Target, an acyl carrier protein from Pseudonocardia: MTEPETSALVTIIGKSMGYVLALPPLAPTDDFFGAGGDSGRAMQILSELVVRYGPDDSALAERLHEELVLAMFDDGTPEALAVVIGRY

Starting minibinder: DEIAELLRFLVRATNGDSRRFVDRAEEALERIRRGRDDDWDPRAREKIRFAASLIEYLRKKIDRDERRRR

In silico complex, binder last:
């Protein structure tokens, strides 16, 4: 009975993405931009994820933010973002 | 693919903190913007706007890190 942080994060992120777009929760492989997301909403979501799930250390939080932005550009799905957060 | 090229430069810039790779990413972005009449997909446009924000962020980070080392 471990803490299923990555799978729970996938669900949480999908709900956040759906919410800001006025859609049902996005599936783990649904791309935020493919679902009609815009760059401003994308940045907002990532900032919230860093605040909520990122490390307290400011340098590590900054690195997480950089990696999340890059991942959002590359493959902006709930699954891809959850994997990045799980490294921290 | 122009977007894939931009991604490759951004990956290098985030790993190495090199002004060269940020400059090359910006050049790739400008080529995409100038050629956009052949690709007006709104989703691609929003990703490109997002990439522009990342480039600005990386430039500021590089400048800040250089100042902190003094």
């Amino acid at each position: 009975m471990t803490e299923p942080e990555t799978s729970a994060l996938v669900t949480i992120i999908g709900k956040s993405m759906g919410y800001v777009l006025a859609l049902p929760p996005l599936a783990p492989t649904d791309d935020f931009f493919g679902a009609g997301g815009d760059s401003g909403r994308a940045m907002q979501i990532l900032s919230e994820l860093v605040v909520r799930y990122g490390p307290d250390d400011s340098a590590l939080a900054e690195r997480l933010h950089e990696e999340l932005v890059l991942a959002m550009f590359d493959d902006g799905t709930p699954e891809a973002l959850a994997v990045v957060i799980g490294r921290y | 693919d122009e977007i894939a090229e931009l991604l490759r430069f951004l990956v290098r810039a985030t790993n190495g903190d090199s002004r060269r790779f940020v400059d090359r990413a910006e050049e790739a972005l400008e080529r995409i913007r100038r050629g956009r009449d052949d690709d007006w997909d709104p989703r691609a446009r929003e990703k490109i706007r997002f990439a522009a924000s990342l480039i600005e962020y990386l430039r500021k980070k590089i400048d800040r890190d250089e100042r902190r080392r003094r």

All structures and outcomes here are computed predictions, untested by experiment.

## Variant 1

Problem: How does p.Glu46Asn, in the binder's third helix, compare with the starting baseline?

Solution: It ranks far lower and cannot be placed confidently. Glu46 lies against the target's Phe33 and Asp38 and hydrogen-bonds to Ser39, including its backbone. Shorter, neutral asparagine probably cannot reproduce those bonds.

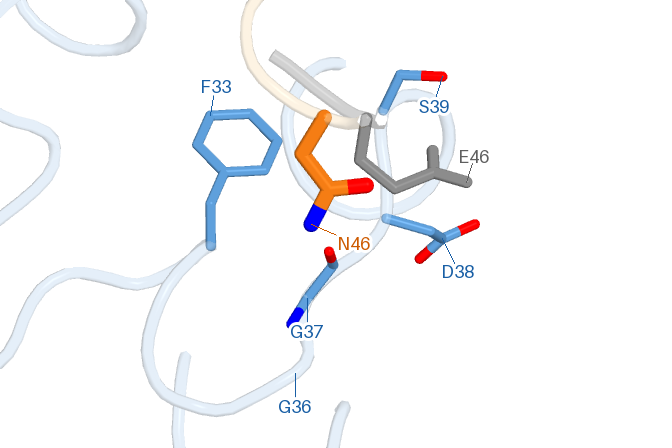
p.Glu46Asn overlaid on the baseline pose near Phe33, Asp38 and Ser39, with the old side chain gray, the new orange and target residues blue. The close-ups each come from a single predicted structure, whose polar contacts are dashed; some don't hold up in repeat predictions, and the text doesn't count them.

## Variant 2

Problem: What does p.Tyr57Ser do, further along that helix?

Solution: The ranking is essentially unchanged, and the baseline stays. Tyr57 hydrogen-bonds to the target's Glu62 and Glu66, whereas serine makes no lasting contact. Those bonds appear dispensable.

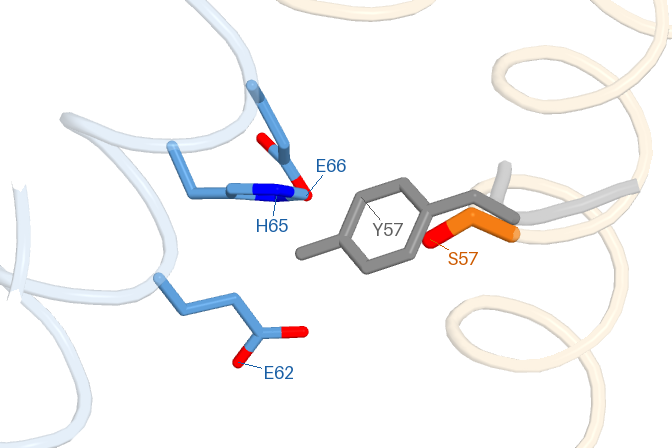
p.Tyr57Ser beside target Glu62, His65 and Glu66.

## Variant 3

Problem: What about p.Tyr57Ile?

Solution: This is expected to be a stronger binder and becomes the baseline. Isoleucine trades tyrosine's hydrogen bonds for packing against the target's Met43, while binder Leu58 gains contact with target Glu66. Since serine brings no benefit, the new packing probably matters more than tyrosine's removal.

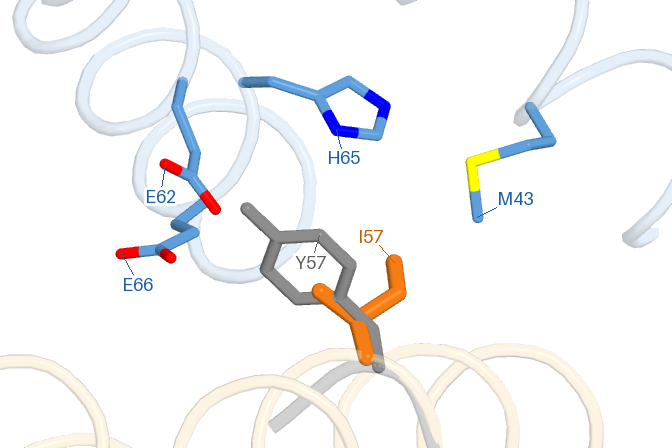
p.Tyr57Ile with target Met43, Glu62 and Glu66.

## Variant 4

Problem: How do p.Phe50His and p.Ser53Tyr fare together in helix 3?

Solution: The pair ranks far lower, with no reliable pose. Phe50 nestles among the target's Phe33, Ser39, Ala42, Met43, Val69, Met72 and Phe73, while Ser53 only grazes Met43. Polar histidine may suit this largely hydrophobic pocket poorly, or tyrosine may crowd it; their effects cannot be separated.

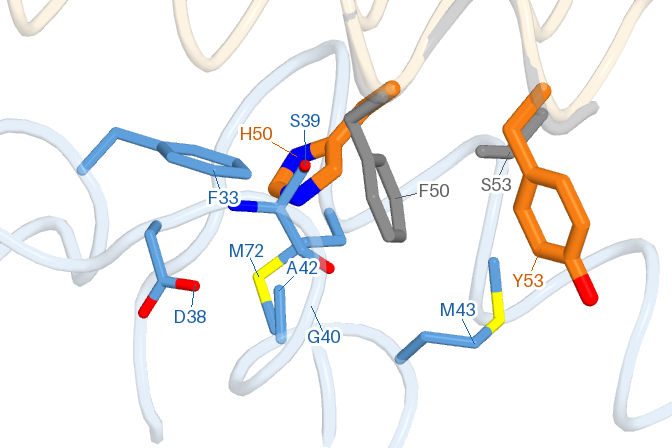
p.Phe50His and p.Ser53Tyr overlaid on the baseline pose near target Phe33, Met43 and Met72.

## Variant 5

Problem: What follows from p.Arg43Gly, also in helix 3?

Solution: A weaker binder is expected. Arg43 rests against the target's Phe33 and Gly34 and hydrogen-bonds to the Gly34 backbone. Glycine merely brushes Phe33, and may also loosen the helix.

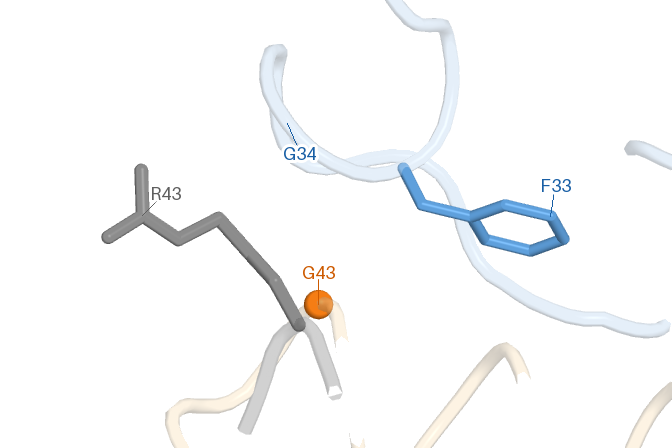
p.Arg43Gly beside target Phe33 and Gly34.

## Variant 6

Problem: Where does p.Lys47Glu with p.Leu58Ile, both in helix 3, rank?

Solution: Far lower, and its placement is uncertain. Lys47 lies against the target's Phe33 and Phe73 and hydrogen-bonds to the Phe73 backbone; Leu58 touches target Glu66. Glutamate cannot donate that bond, but this pair alone cannot assign responsibility.

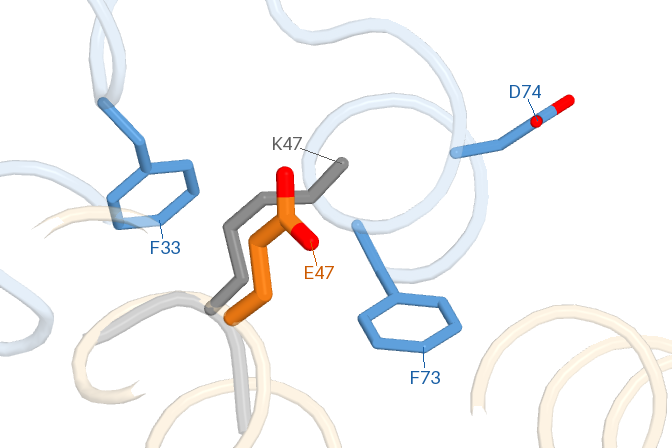
p.Lys47Glu overlaid on the baseline pose near target Phe33, Phe73 and Asp74.

## Variant 7

Problem: What is the effect of p.Glu5Arg in helix 1?

Solution: The variant ranks far lower and lacks a dependable pose. Glu5 has no stable contact with the target, so contacts do not explain this. The charge reversal might disturb the binder's own structure.

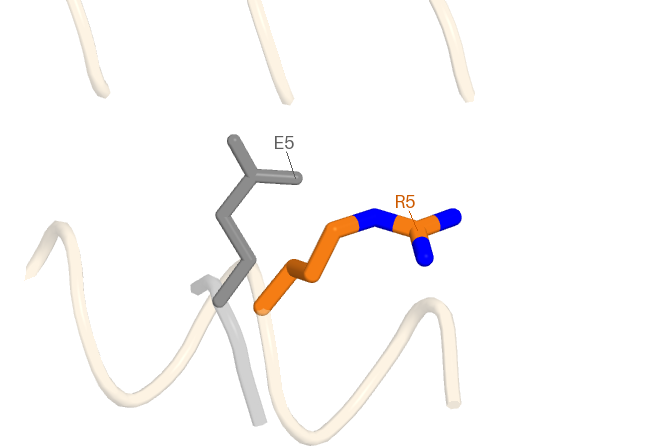
p.Glu5Arg, with no target residue close enough to draw.

## Variant 8

Problem: How does p.Lys47Glu fare alone?

Solution: A much weaker binder is expected, with no confident placement. This substitution therefore suffices for a drop like variant 6's, leaving p.Leu58Ile unjudged. Glutamate probably forfeits the bond to the target's Phe73 backbone and brings negative charge near its Asp74.

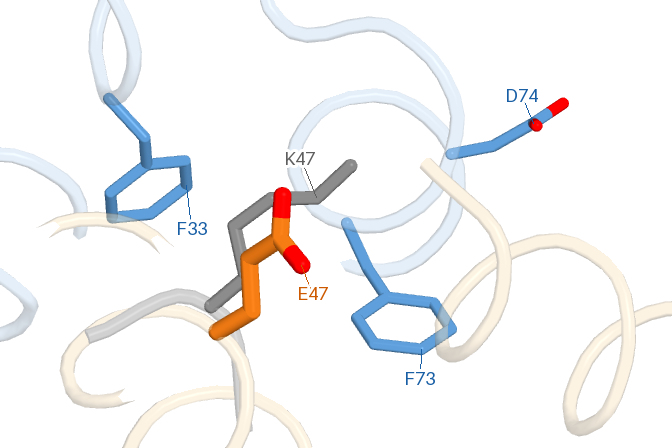
p.Lys47Glu alone, overlaid on the baseline pose near target Phe33, Phe73 and Asp74.

## Variant 9

Problem: What does p.Asp1Ser do at the binder's N-terminus?

Solution: It ranks higher and joins p.Tyr57Ile in the baseline. Neither aspartate nor serine holds a contact with the target here, so the interface offers no direct explanation.

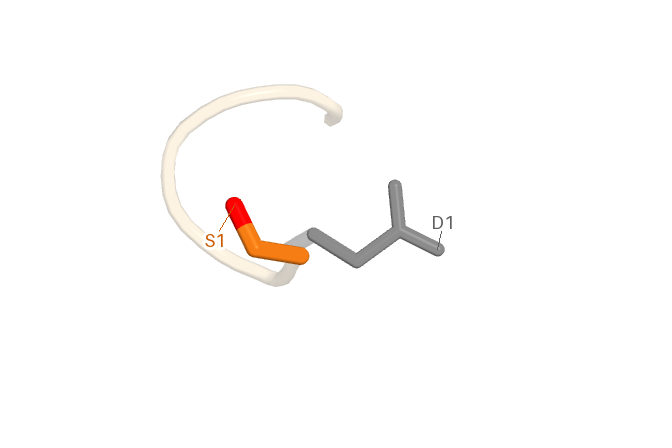
p.Asp1Ser, with no target residue within drawing range.

## Variant 10

Problem: How do p.Arg12Phe in helix 1 and p.Lys47Arg in helix 3 fare together?

Solution: A stronger binder is expected, and both enter the baseline. Arg47 preserves lysine's packing against the target's Phe33 and Phe73 and its backbone hydrogen bond. Position 12 engages the target neither before nor after, and binder Asp17 now approaches the like-charged target Glu66. Arginine's flat guanidinium group may suit the aromatic rings, but neither substitution can be credited individually.

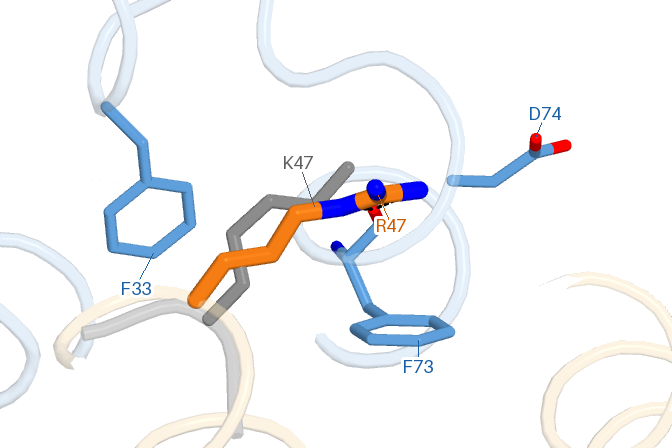
p.Lys47Arg beside target Phe33, Phe73 and Asp74.

## Variant 11

Problem: What happens when p.Phe21Lys, in helix 2, accompanies p.Glu46Asn?

Solution: The design ranks far lower, without a trustworthy pose. Phe21 has no regular target contact, though lysine could upset the binder's own packing. Losing Glu46's bonds to target Ser39 may be enough, given variant 1.

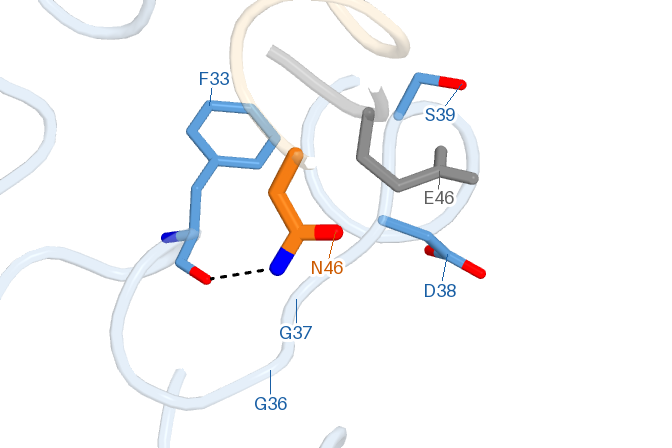
p.Glu46Asn near target Phe33, Asp38 and Ser39.

## Variant 12

Problem: How does p.Glu46Asn alone fare on this baseline?

Solution: It is expected to be a much weaker binder. Asn46 keeps contact with the target's Phe33 and hydrogen-bonds to its Gly37 backbone, but the Ser39 bonds vanish, as does binder Leu58's contact with target Glu66. The Ser39 bonds apparently outweigh any repulsion between Glu46 and the target's Asp38.

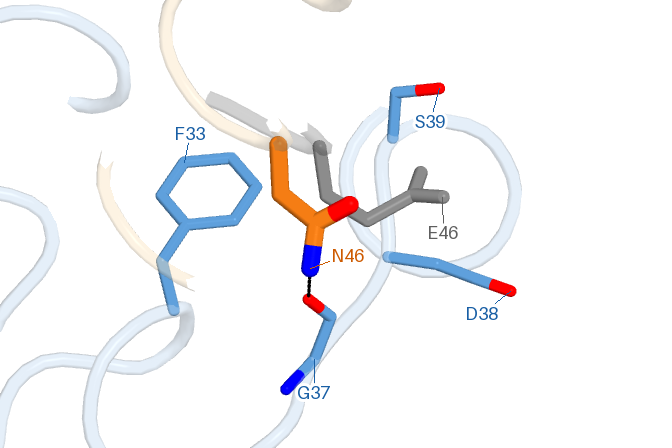
p.Glu46Asn with target Phe33, Gly37, Asp38 and Ser39.

## Variant 13

Problem: What does p.Phe50Ala do in helix 3?

Solution: The ranking falls far lower, and no convincing pose emerges. Alanine's methyl group presumably leaves empty the pocket that phenylalanine fills among the target's Phe33, Met43, Val69, Met72 and Phe73.

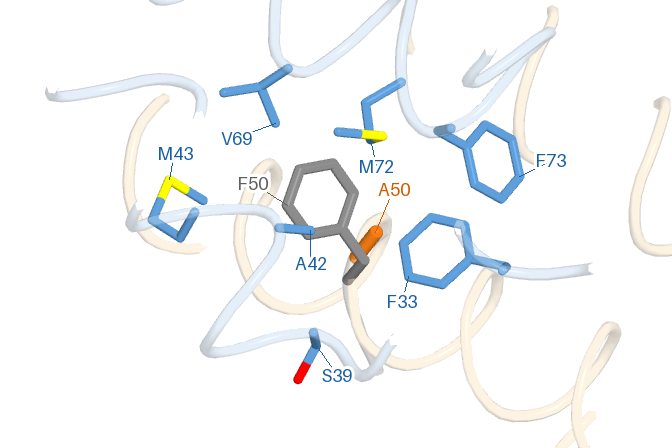
p.Phe50Ala overlaid on the baseline pose among target Phe33, Met43, Val69, Met72 and Phe73.

## Variant 14

Problem: How does p.Glu5Arg combine with p.Leu58Gln?

Solution: The combination ranks far lower and cannot be positioned reliably. Polar glutamine could disrupt Leu58's packing against the target's Glu66. However, p.Glu5Arg alone causes such a drop in variant 7, so glutamine's role remains unknown.

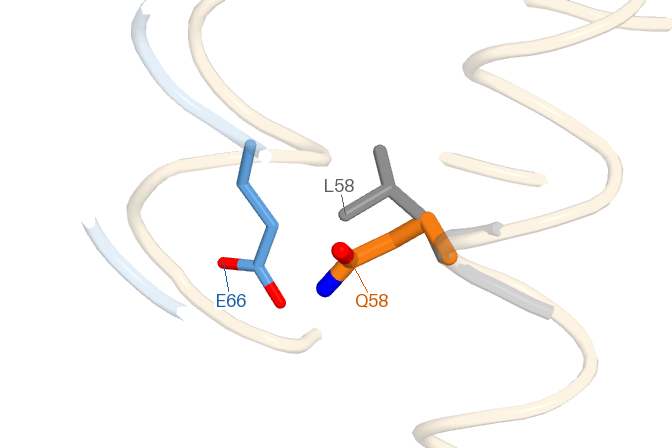
p.Leu58Gln overlaid on the baseline pose beside target Glu66.

## Variant 15

Problem: What comes of p.Leu54Val with p.Asp65Ala, both in helix 3?

Solution: This variant is expected to be a weaker binder. Leu54 reaches the target's Val69 and Leu70, but shorter valine reaches only Val69, and binder Leu58 loses target Glu66. Position 65 makes no persistent target contact either way. Reduced packing is a plausible cause, though neither substitution is tested alone.

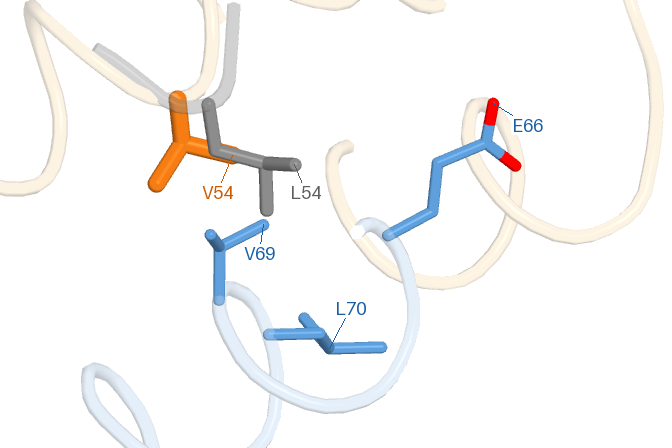
p.Leu54Val with target Glu66, Val69 and Leu70.

## Variant 16

Problem: How does p.Leu6Ile fare in helix 1?

Solution: It ranks far lower. Both isomers touch the target's Phe73, and binder Arg47 gains a hydrogen bond to the target's Asp74 backbone. However, binder Thr14 and Leu58 lose their packing against target Leu70 and Glu66, respectively. Isoleucine's branching near the backbone may shift how the helices sit.

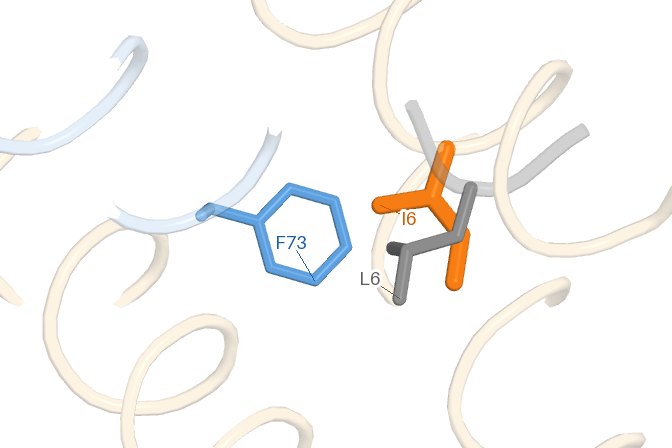
p.Leu6Ile beside target Phe73.

## Variant 17

Problem: What does p.Glu46Phe do in helix 3?

Solution: A much weaker binder is expected, and its pose is unresolved. Phenylalanine cannot make glutamate's hydrogen bonds to the target's Ser39, and its ring may crowd the adjoining loop. As with asparagine, losing those bonds is a likely cause.

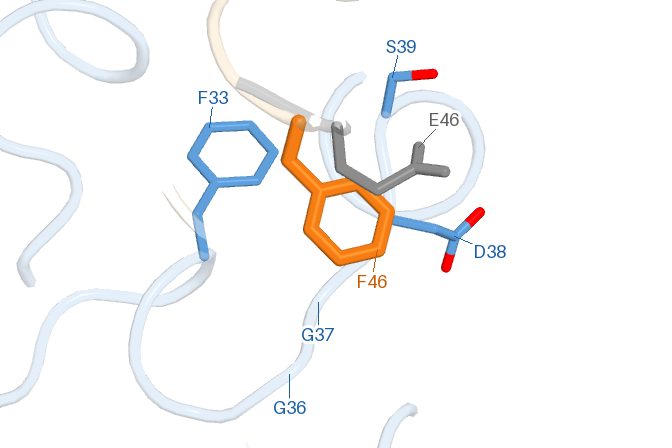
p.Glu46Phe overlaid on the baseline pose near target Phe33, Asp38 and Ser39.

## What the predictions favor

The best design is variant 10, carrying p.Asp1Ser, p.Arg12Phe, p.Lys47Arg and p.Tyr57Ile. It ranks far higher than the start and has a confidently predicted interface.

Final sequence: SEIAELLRFLVFATNGDSRRFVDRAEEALERIRRGRDDDWDPRARERIRFAASLIEILRKKIDRDERRRR

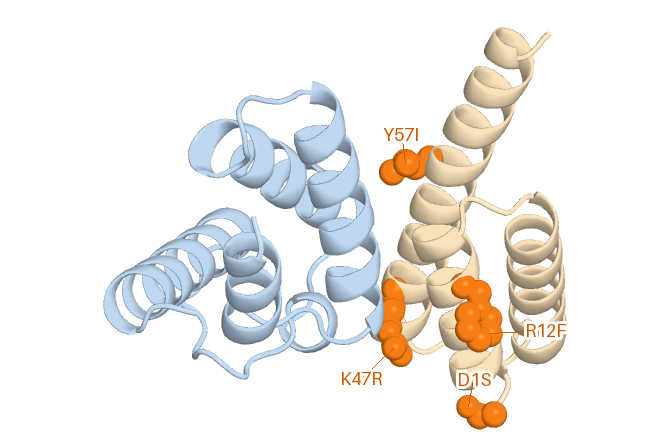
The final complex, with the target pale blue, the binder pale orange and substituted side chains as orange spheres.

The predictions favor a hydrophobic center, with binder Phe50 filling the pocket between the target's Phe33, Met43 and Phe73. Binder Leu6, Leu7, Leu10 and Ala51 also cover Phe73, while Leu54 spans target Val69 and Leu70. Isoleucine is preferred at 57, although its initial contact with target Met43 does not persist in the final model.

Around that center, the models favor glutamate at 46 to bond with target Ser39, and long, basic side chains at 43 and 47 to lie against target Phe33 and donate backbone hydrogen bonds. Binder Lys61 and Arg64 form salt bridges with target Glu66 and Glu62, and Thr14 and Asn15 bond to target Arg63, though no variant tests these positions.

The predictions argue against shrinking binder residues 43 or 50, replacing Glu46 with asparagine or phenylalanine, and placing an acid at 47. They also disfavor isoleucine at 6 and arginine at 5, so even conservative or noncontacting substitutions need checking.